Designing a minibinder against a DNA starvation/stationary phase protection protein

The target is a DNA starvation/stationary phase protection protein from Bacillaceae.

Target sequence: MRGDVLVSNQLHTFLNQQVANFAVLTEKLHHFHYYVNGTSFFTLHNELREEFKYSFERVDDFSERLLMVGGKPITSLKEYLEHTTLVENQKEFKDAQSMLETVIKDYTQLVSELKTGIELADAANDPVSEDFFIGIITYFEDRIWQFKSFLGK

Starting binder sequence: MSLEDFQAEAKRIRRAQRRLLYIPDLELLVRDAERLRRRFSRYMPRLRAFARDVGGEDGEKARAAYEMIRYFYLNFANYVERLRYRLANQ

A model of the two together, with the target as the first chain:
Amino acid sequence: MRGDVLVSNQLHTFLNQQVANFAVLTEKLHHFHYYVNGTSFFTLHNELREEFKYSFERVDDFSERLLMVGGKPITSLKEYLEHTTLVENQKEFKDAQSMLETVIKDYTQLVSELKTGIELADAANDPVSEDFFIGIITYFEDRIWQFKSFLGK
Amino acid sequence: MSLEDFQAEAKRIRRAQRRLLYIPDLELLVRDAERLRRRFSRYMPRLRAFARDVGGEDGEKARAAYEMIRYFYLNFANYVERLRYRLANQ
């Protein structure tokens, strides 16, 4: 198999993994948005709305990028669950802090995966995908810092 | 500088940009990111001038590269500003 075909297949697989990840993340953030409570309700309810909106828009971005580079995006809930590297939410959370710790954990995991994706995009000579991943890393690192600051960490 | 020289410098800048993502210390990260932003900012007008002044296939490639890399530079400049903000509020 030619090296450029192998690298393209790896990038396509990675892009679909992220389609699945952001689809699943969107539902995890919906869960937090609907069920968050406590003295910071108004702030967190609004911030978590912004987070699931951001995540949902990335599903489209990853799917369209995959089409642009010659791949085929997954589009079913079954495929999302099969391809995601995220763990779905437990049924109940103790408090807002435990929800935000899960958000921080998931965002941190996705930052690590996107760094690997940058290496795949570089190997595929795809600087547009590389820049796309860097933008998401930039956003998540800011939000991780903000959520940690909110928690006093 | 030739087209090949511009292409090599762009690759070096982008590689340095990727390396920033692995710097865990925020003060060091901001220092290195600001240094790279200055290097990137000096590169941009030189590429623009080359793309404007050179004809033929090399000129066409340089113009296409300039448009793409200009977008990358703007995104990187925003990233540096987000880092500065984070450091200032630490």
């Amino acid at each position: 198999m030619r090296g450029d075909v192998l690298v393209s297949n790896q990038l396509h697989t990675f892009l679909n993994q992220q389609v699945a990840n952001f689809a699943v993340l969107t539902e995890k953030l919906h869960h937090f948005h609907y069920y968050v409570n406590g003295t910071s309700f108004f702030t967190l309810h609004n911030e978590l709305r912004e987070e699931f909106k951001y995540s949902f828009e990335r599903v489209d971005d990853f799917s369209e990028r995959l089409l642009m580079v010659g791949g085929k995006p997954i589009t079913s809930l079954k495929e999302y669950l099969e391809h995601t590297t995220l763990v779905e939410n437990q049924k109940e959370f103790k408090d807002a802090q435990s929800m935000l710790e899960t958000v921080i954990k998931d965002y941190t995991q996705l930052v690590s995966e996107l760094k690997t994706g940058i290496e795949l995009a570089d190997a595929a000579n795809d600087p547009v995908s590389e820049d796309f991943f860097i933008g998401i890393i930039t956003y998540f690192e800011d939000r991780i810092w903000q959520f940690k600051s909110f928690l006093g960490k | 500088m030739s087209l090949e020289d511009f292409q090599a410098e762009a690759k070096r800048i982008r590689r340095a940009q990727r390396r920033l993502l692995y710097i865990p210390d925020l003060e060091l990260l901001v220092r290195d990111a600001e240094r790279l932003r200055r290097r990137f900012s000096r590169y941009m007008p030189r590429l623009r001038a080359f793309a404007r002044d050179v004809g033929g296939e090399d000129g066409e490639k340089a113009r296409a590269a300039y448009e793409m890399i200009r977008y990358f530079y703007l995104n990187f400049a925003n990233y540096v500003e987000r880092l500065r903000y984070r450091l200032a509020n630490q």

All structures and outcomes here are computed predictions, and none has been tested by experiment.

What happens when the binder's arginine 18 is changed to methionine? From the first helix, Arg18 rests against the target's Ile118 and Glu130 and forms salt bridges with Asp122 and Glu130. Predicted binding is much weaker than for the starting design. The model cannot place the mutant reliably, probably because methionine, though long and flexible, has no charge to pair with these acids.

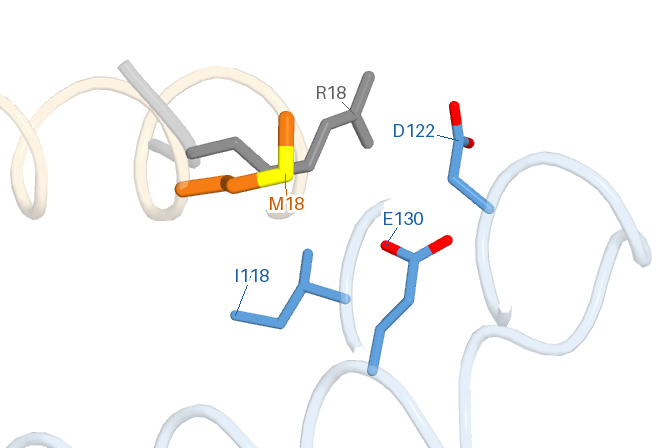
Arginine 18 to methionine beside Ile118, Asp122 and Glu130, with the old side chain gray, the new one orange and target residues blue. Here and below, any dashes link polar atoms that lie close in one sampled model; only those that persist from model to model count as bonds in the text.

How does the binder respond to changing its neighboring glutamine 17 to serine? Gln17 only grazes the target's Ile134. Computed binding drops sharply, and no dependable arrangement of the complex emerges. So faint a contact hardly explains the loss, although serine is shorter and less suited to a helix.

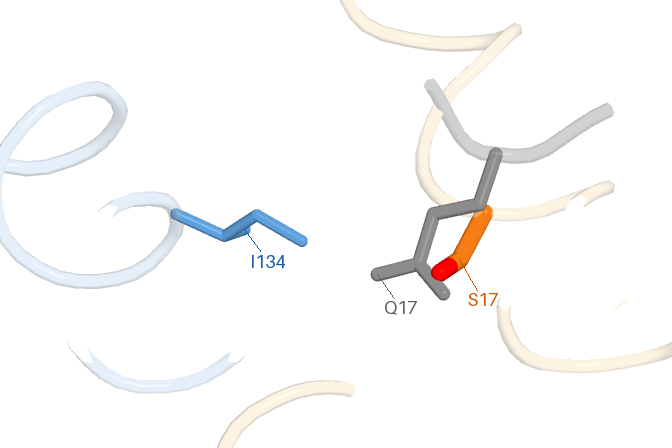
Glutamine 17 to serine, with the target's Ile134.

What about phenylalanine 72 to valine, in the binder's third helix? The ring of Phe72 lies against the target's Pro127, Val128 and Asp131. By the model, this mutant is far less likely to bind, and its position on the target is uncertain. Valine is also hydrophobic, but presumably too small to cover the same surface.

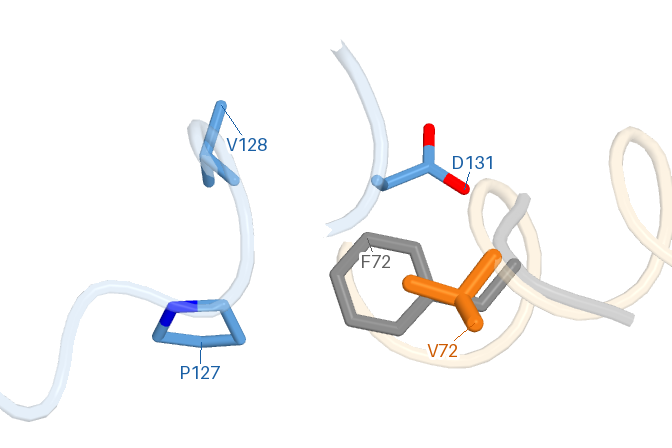
Phenylalanine 72 to valine, with the target's Pro127, Val128 and Asp131.

Back in the first helix, what does arginine 14 to methionine do? Arg14 donates a hydrogen bond to the backbone of the target's Pro127 and forms a salt bridge with Asp131. The mutant underperforms badly in silico, with no trustworthy docking. Methionine can make neither polar interaction, which may account for the decline.

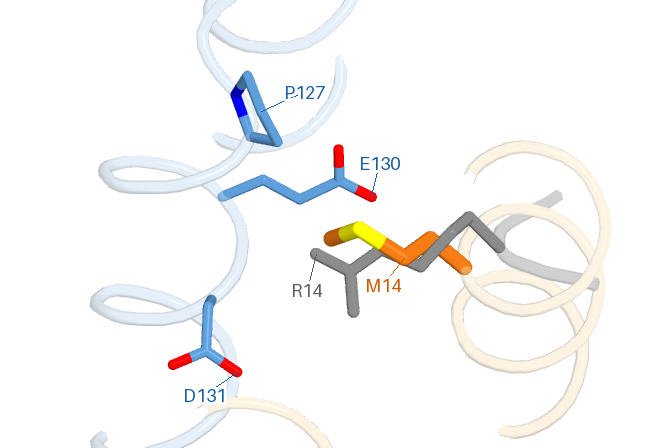
Arginine 14 to methionine, with the target's Pro127, Glu130 and Asp131.

What follows from changing arginine 86 to glutamate, near the end of the third helix? Arg86 hydrogen-bonds to the backbone of the target's Glu141 and leans on Trp145. The substitution is predicted to destabilize the complex severely, leaving the binder without a clear placement. Glutamate cannot donate that hydrogen bond, and the nearby target acids probably repel it.

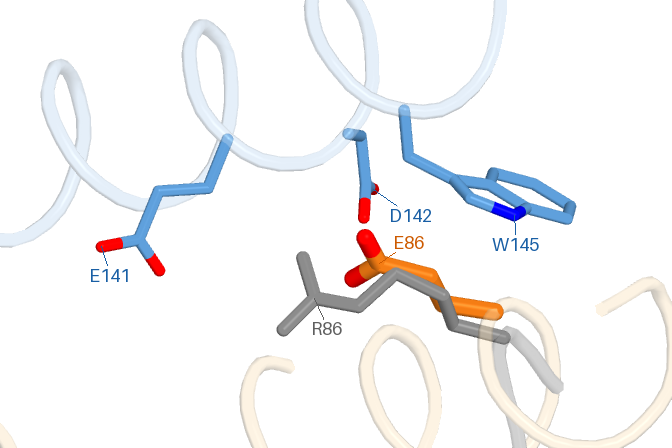
Arginine 86 to glutamate, laid onto the earlier design's pose, with the target's Glu141, Asp142 and Trp145.

How does asparagine 75 to arginine fare? Asn75, in the binder's third helix, makes a hydrogen bond to the target's Asp131. Predicted binding is weaker. Arg75 does form a salt bridge with Asp131, but the binder's Arg14 loses its bonds to Pro127 and Asp131, and Phe72 comes away from Val128. The longer side chain seems to gain its contact at its neighbors' expense.

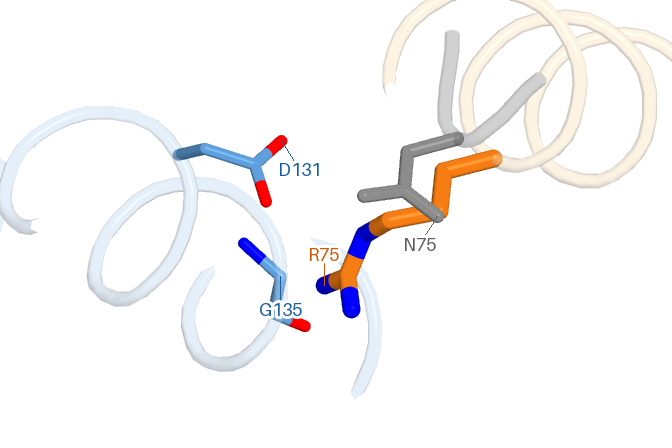
Asparagine 75 to arginine, with the target's Asp131 and Gly135.

What if arginine 14, with its bonds to the target's Pro127 backbone and Asp131, is changed to leucine? Computed binding goes down, though less steeply than with methionine. Leu14 settles against Pro127 and Asp131, while the binder's Met68 loses touch with Pro127 and Phe72 with Val128. In this design, nonpolar contact appears to be an incomplete replacement for arginine's polar bonds.

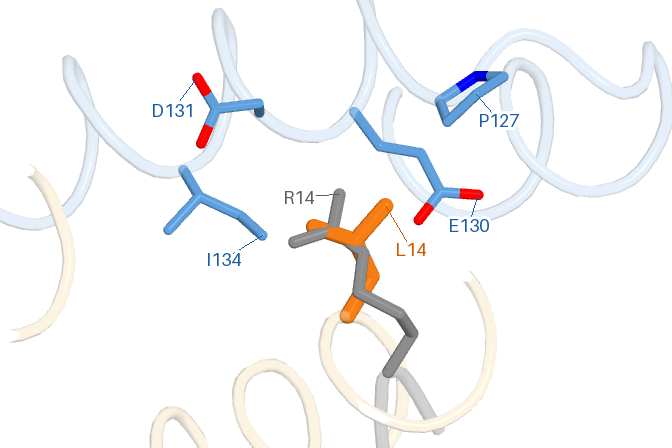
Arginine 14 to leucine, with the target's Pro127, Glu130, Asp131 and Ile134.

Returning to the light touch on the target's Ile134, what comes of glutamine 17 to arginine? This mutant outperforms the starting design in silico and becomes the best design so far. Arg17 lies along Ile134 and forms salt bridges with Glu130 and Asp131, so length and positive charge both seem useful here. The binder's Arg14 gives up its polar bonds and simply rests on Pro127, while Arg86 gains a salt bridge with Glu141.

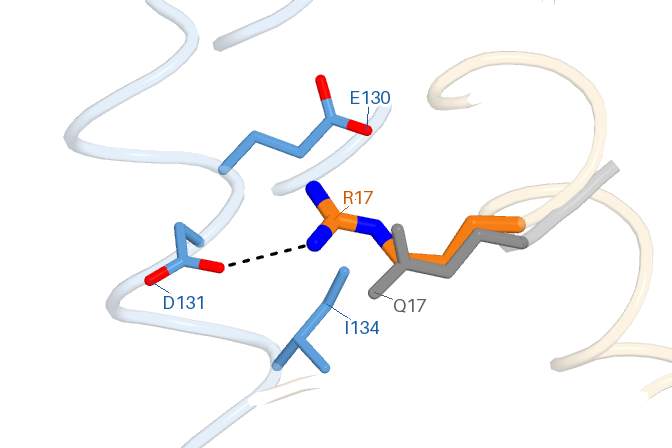
Glutamine 17 to arginine, with the target's Glu130, Asp131 and Ile134.

With Arg17 carried forward, what is the effect of leucine 29 to arginine? Leu29 sits in the binder's second helix and has no consistent contact with the target. Predicted binding is much stronger, and this mutant becomes the best design so far. Arg29 reaches the target's Glu141 and forms a salt bridge, apparently drawing an unused position into the interface.

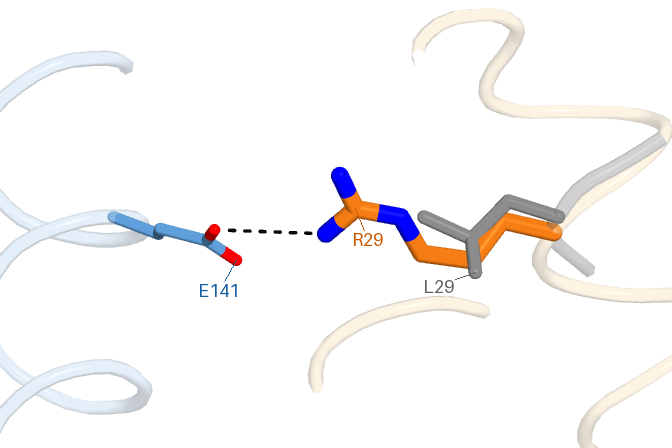
Leucine 29 to arginine, with the target's Glu141.

In the design carrying Arg17 and Arg29, what does arginine 82 to isoleucine do? From the third helix, Arg82 presses against the target's Thr138 and Asp142 and forms a salt bridge with the latter. The model finds this mutant far less likely to bind and cannot settle on a complex. Isoleucine probably lacks both the reach and the charge to engage Asp142.

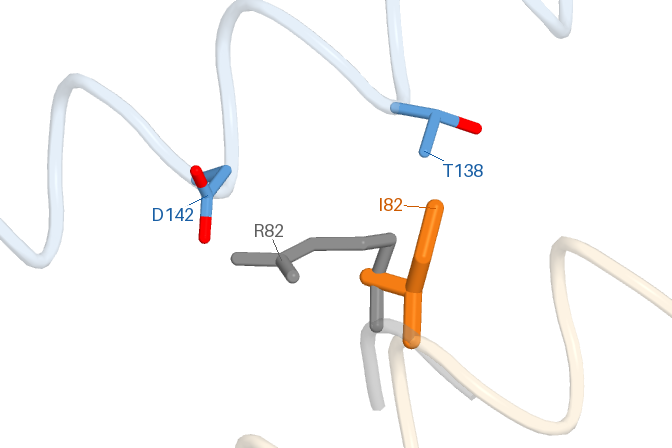
Arginine 82 to isoleucine, with the target's Thr138 and Asp142.

And arginine 82 to valine, at the same contact with the target's Thr138 and Asp142? Computed binding falls far below that of the best design so far, again without a reliable placement. Valine is shorter still and uncharged, so the lost salt bridge is a likely cause here too.

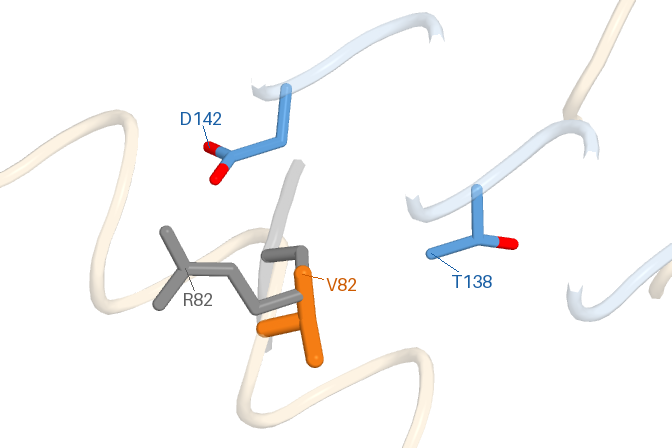
Arginine 82 to valine, with the target's Thr138 and Asp142.

How does phenylalanine 72 to serine play out, where the ring covers the target's Pro127, Val128 and Asp131? The mutant underperforms by a wide margin in silico. Ser72 keeps no lasting hold on the target, and the binder's Asn75 loses its hydrogen bond to Asp131. Together with the valine result, this suggests that the position needs a large nonpolar surface.

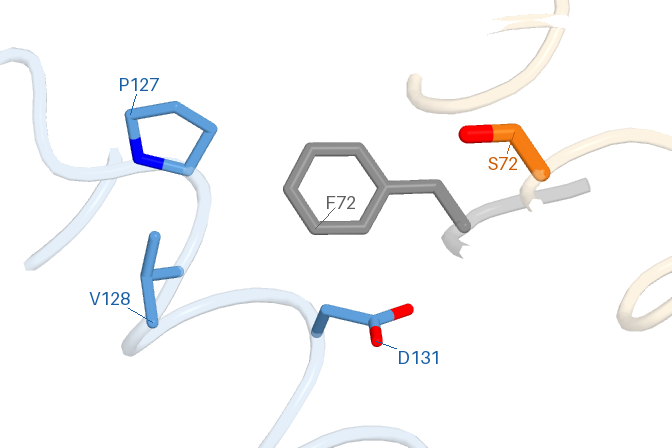
Phenylalanine 72 to serine, with the target's Pro127, Val128 and Asp131.

What does the model make of arginine 82 to proline, again opposite the target's Thr138 and Asp142? It predicts a greatly destabilized complex and offers no convincing pose. Like isoleucine and valine, proline cannot pair with Asp142. It also lacks the backbone hydrogen that a helix uses for bonding, so it may distort the third helix.

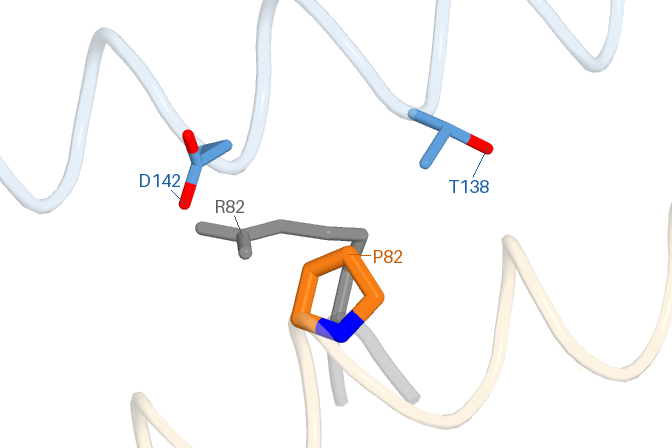
Arginine 82 to proline, with the target's Thr138 and Asp142.

One turn further along, what about arginine 86 to proline? In the best design so far, Arg86 forms a salt bridge with the target's Glu141 and lies against Trp145. Predicted binding is far weaker, and the binder's placement is unresolved. Proline removes the charge and the long side chain, and may also disturb the end of the helix.

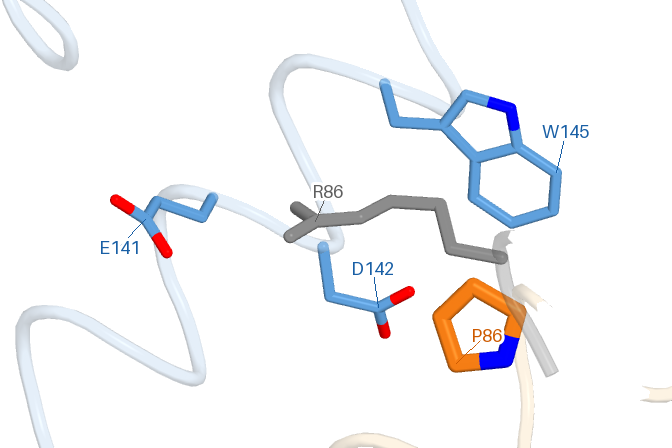
Arginine 86 to proline, with the target's Glu141, Asp142 and Trp145.

What happens on changing the binder's arginine 17 to alanine? Arg17 pairs with the target's Glu130 and Asp131 and touches Ile134. Computed binding goes down a long way, and Ala17 has no stable target contact. The binder's Phe72 shifts from Pro127 and Val128 to Ile134, Leu21 gains contact with Lys115, and Tyr79 hydrogen-bonds to Glu141, but these gains evidently do not compensate. Alanine suits helices, so its poor result, alongside serine's, points to a need for reach.

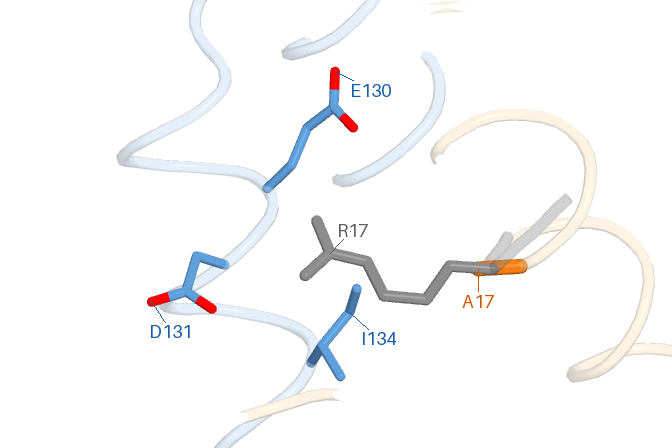
Arginine 17 to alanine, with the target's Glu130, Asp131 and Ile134.

What is the result of arginine 29 to glutamate, at the salt bridge with the target's Glu141? By the model, the mutant is much less likely to bind. Glu29 puts a negative charge close to Glu141, presumably turning attraction into repulsion. Leucine, arginine and glutamate together suggest that charge is what counts at this position.

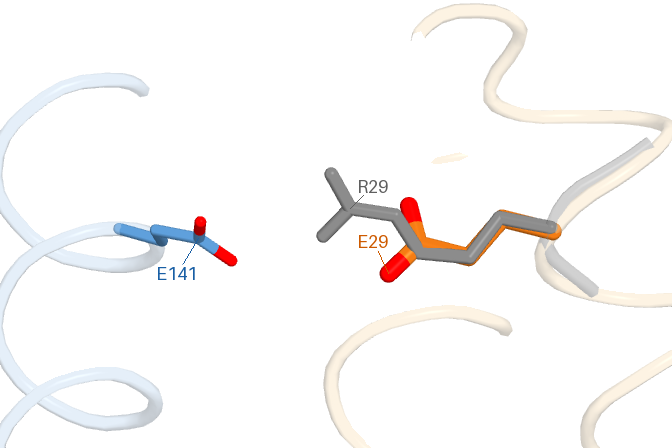
Arginine 29 to glutamate, with the target's Glu141.

How does tyrosine 79 to glutamate turn out? Tyr79, in the binder's third helix, rests on the target's Thr138. The substitution is predicted to stabilize the complex, and the mutant becomes the best design so far. Glu79 still touches Thr138, while the binder's Leu21 gains contact with Ile134 and Arg17 loses its salt bridge with Glu130. These contacts do not clearly explain the gain.

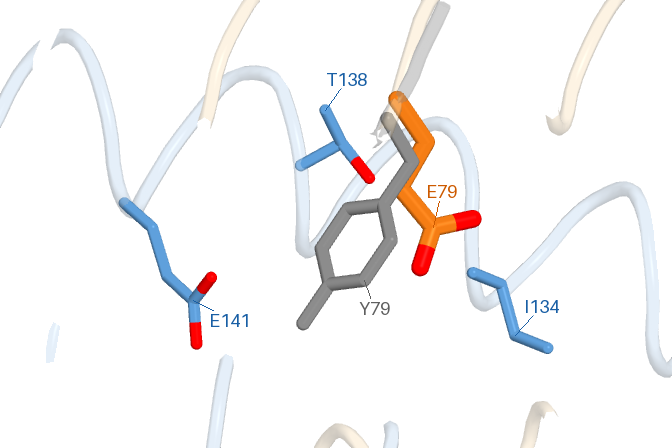
Tyrosine 79 to glutamate, with the target's Ile134, Thr138 and Glu141.

With Glu79 kept as well, what does arginine 86 to glutamine do to the contacts with the target's Glu141 and Trp145? The mutant strongly underperforms in silico. Gln86 stays against Trp145 but makes no salt bridge. The binder's Met68 also comes off Pro127 and Val128, and Asn75 no longer rests against Asp131. Glutamine, glutamate and proline all lack positive charge, which is probably what this position needs.

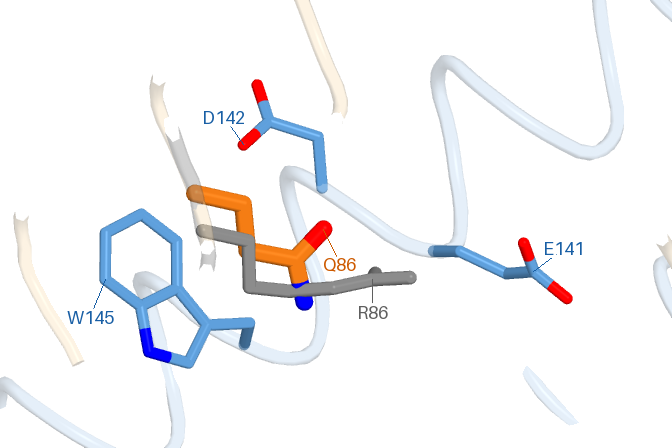
Arginine 86 to glutamine, with the target's Glu141, Asp142 and Trp145.

The best design overall combines glutamine 17 to arginine, leucine 29 to arginine and tyrosine 79 to glutamate. Its predicted binding is much stronger than the starting design's, and the model is confident of its interface.

Final binder sequence: MSLEDFQAEAKRIRRARRRLLYIPDLELRVRDAERLRRRFSRYMPRLRAFARDVGGEDGEKARAAYEMIRYFYLNFANEVERLRYRLANQ

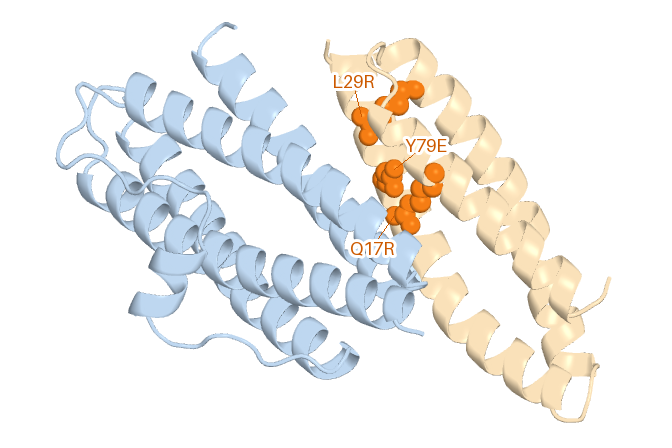
The whole final complex, with the target pale blue, the binder pale orange and the side chains that differ from the start as orange spheres.

On this acidic, helical face of the target, the predictions favor long, positively charged binder side chains in particular places: Arg17 against Asp131 and Ile134, Arg18 between Asp122 and Glu130, Arg29 and Arg86 at Glu141, and Arg82 at Asp142. Arginine is also preferred at 14, though it was tested only before Arg17 arrived and ends up just resting on Pro127.

The predictions also favor the large ring of Phe72 over the target's Pro127 and Val128, the compact Asn75 bonded to Asp131, and glutamate over tyrosine at 79, next to Thr138. The binder's Leu21, Tyr22, Met68, Tyr85 and Asn89 complete the modelled interface, from Lys115 to Trp145, but were never varied.

By the model, the things to avoid are small side chains at 17 and 72, uncharged replacements for the salt-bridging arginines, proline at 82 or 86, and acids facing Glu141 from 29 or 86. Positive charge is not favored everywhere, as arginine at 75 shows: a new salt bridge appears to help only when the rest of the interface can accommodate it.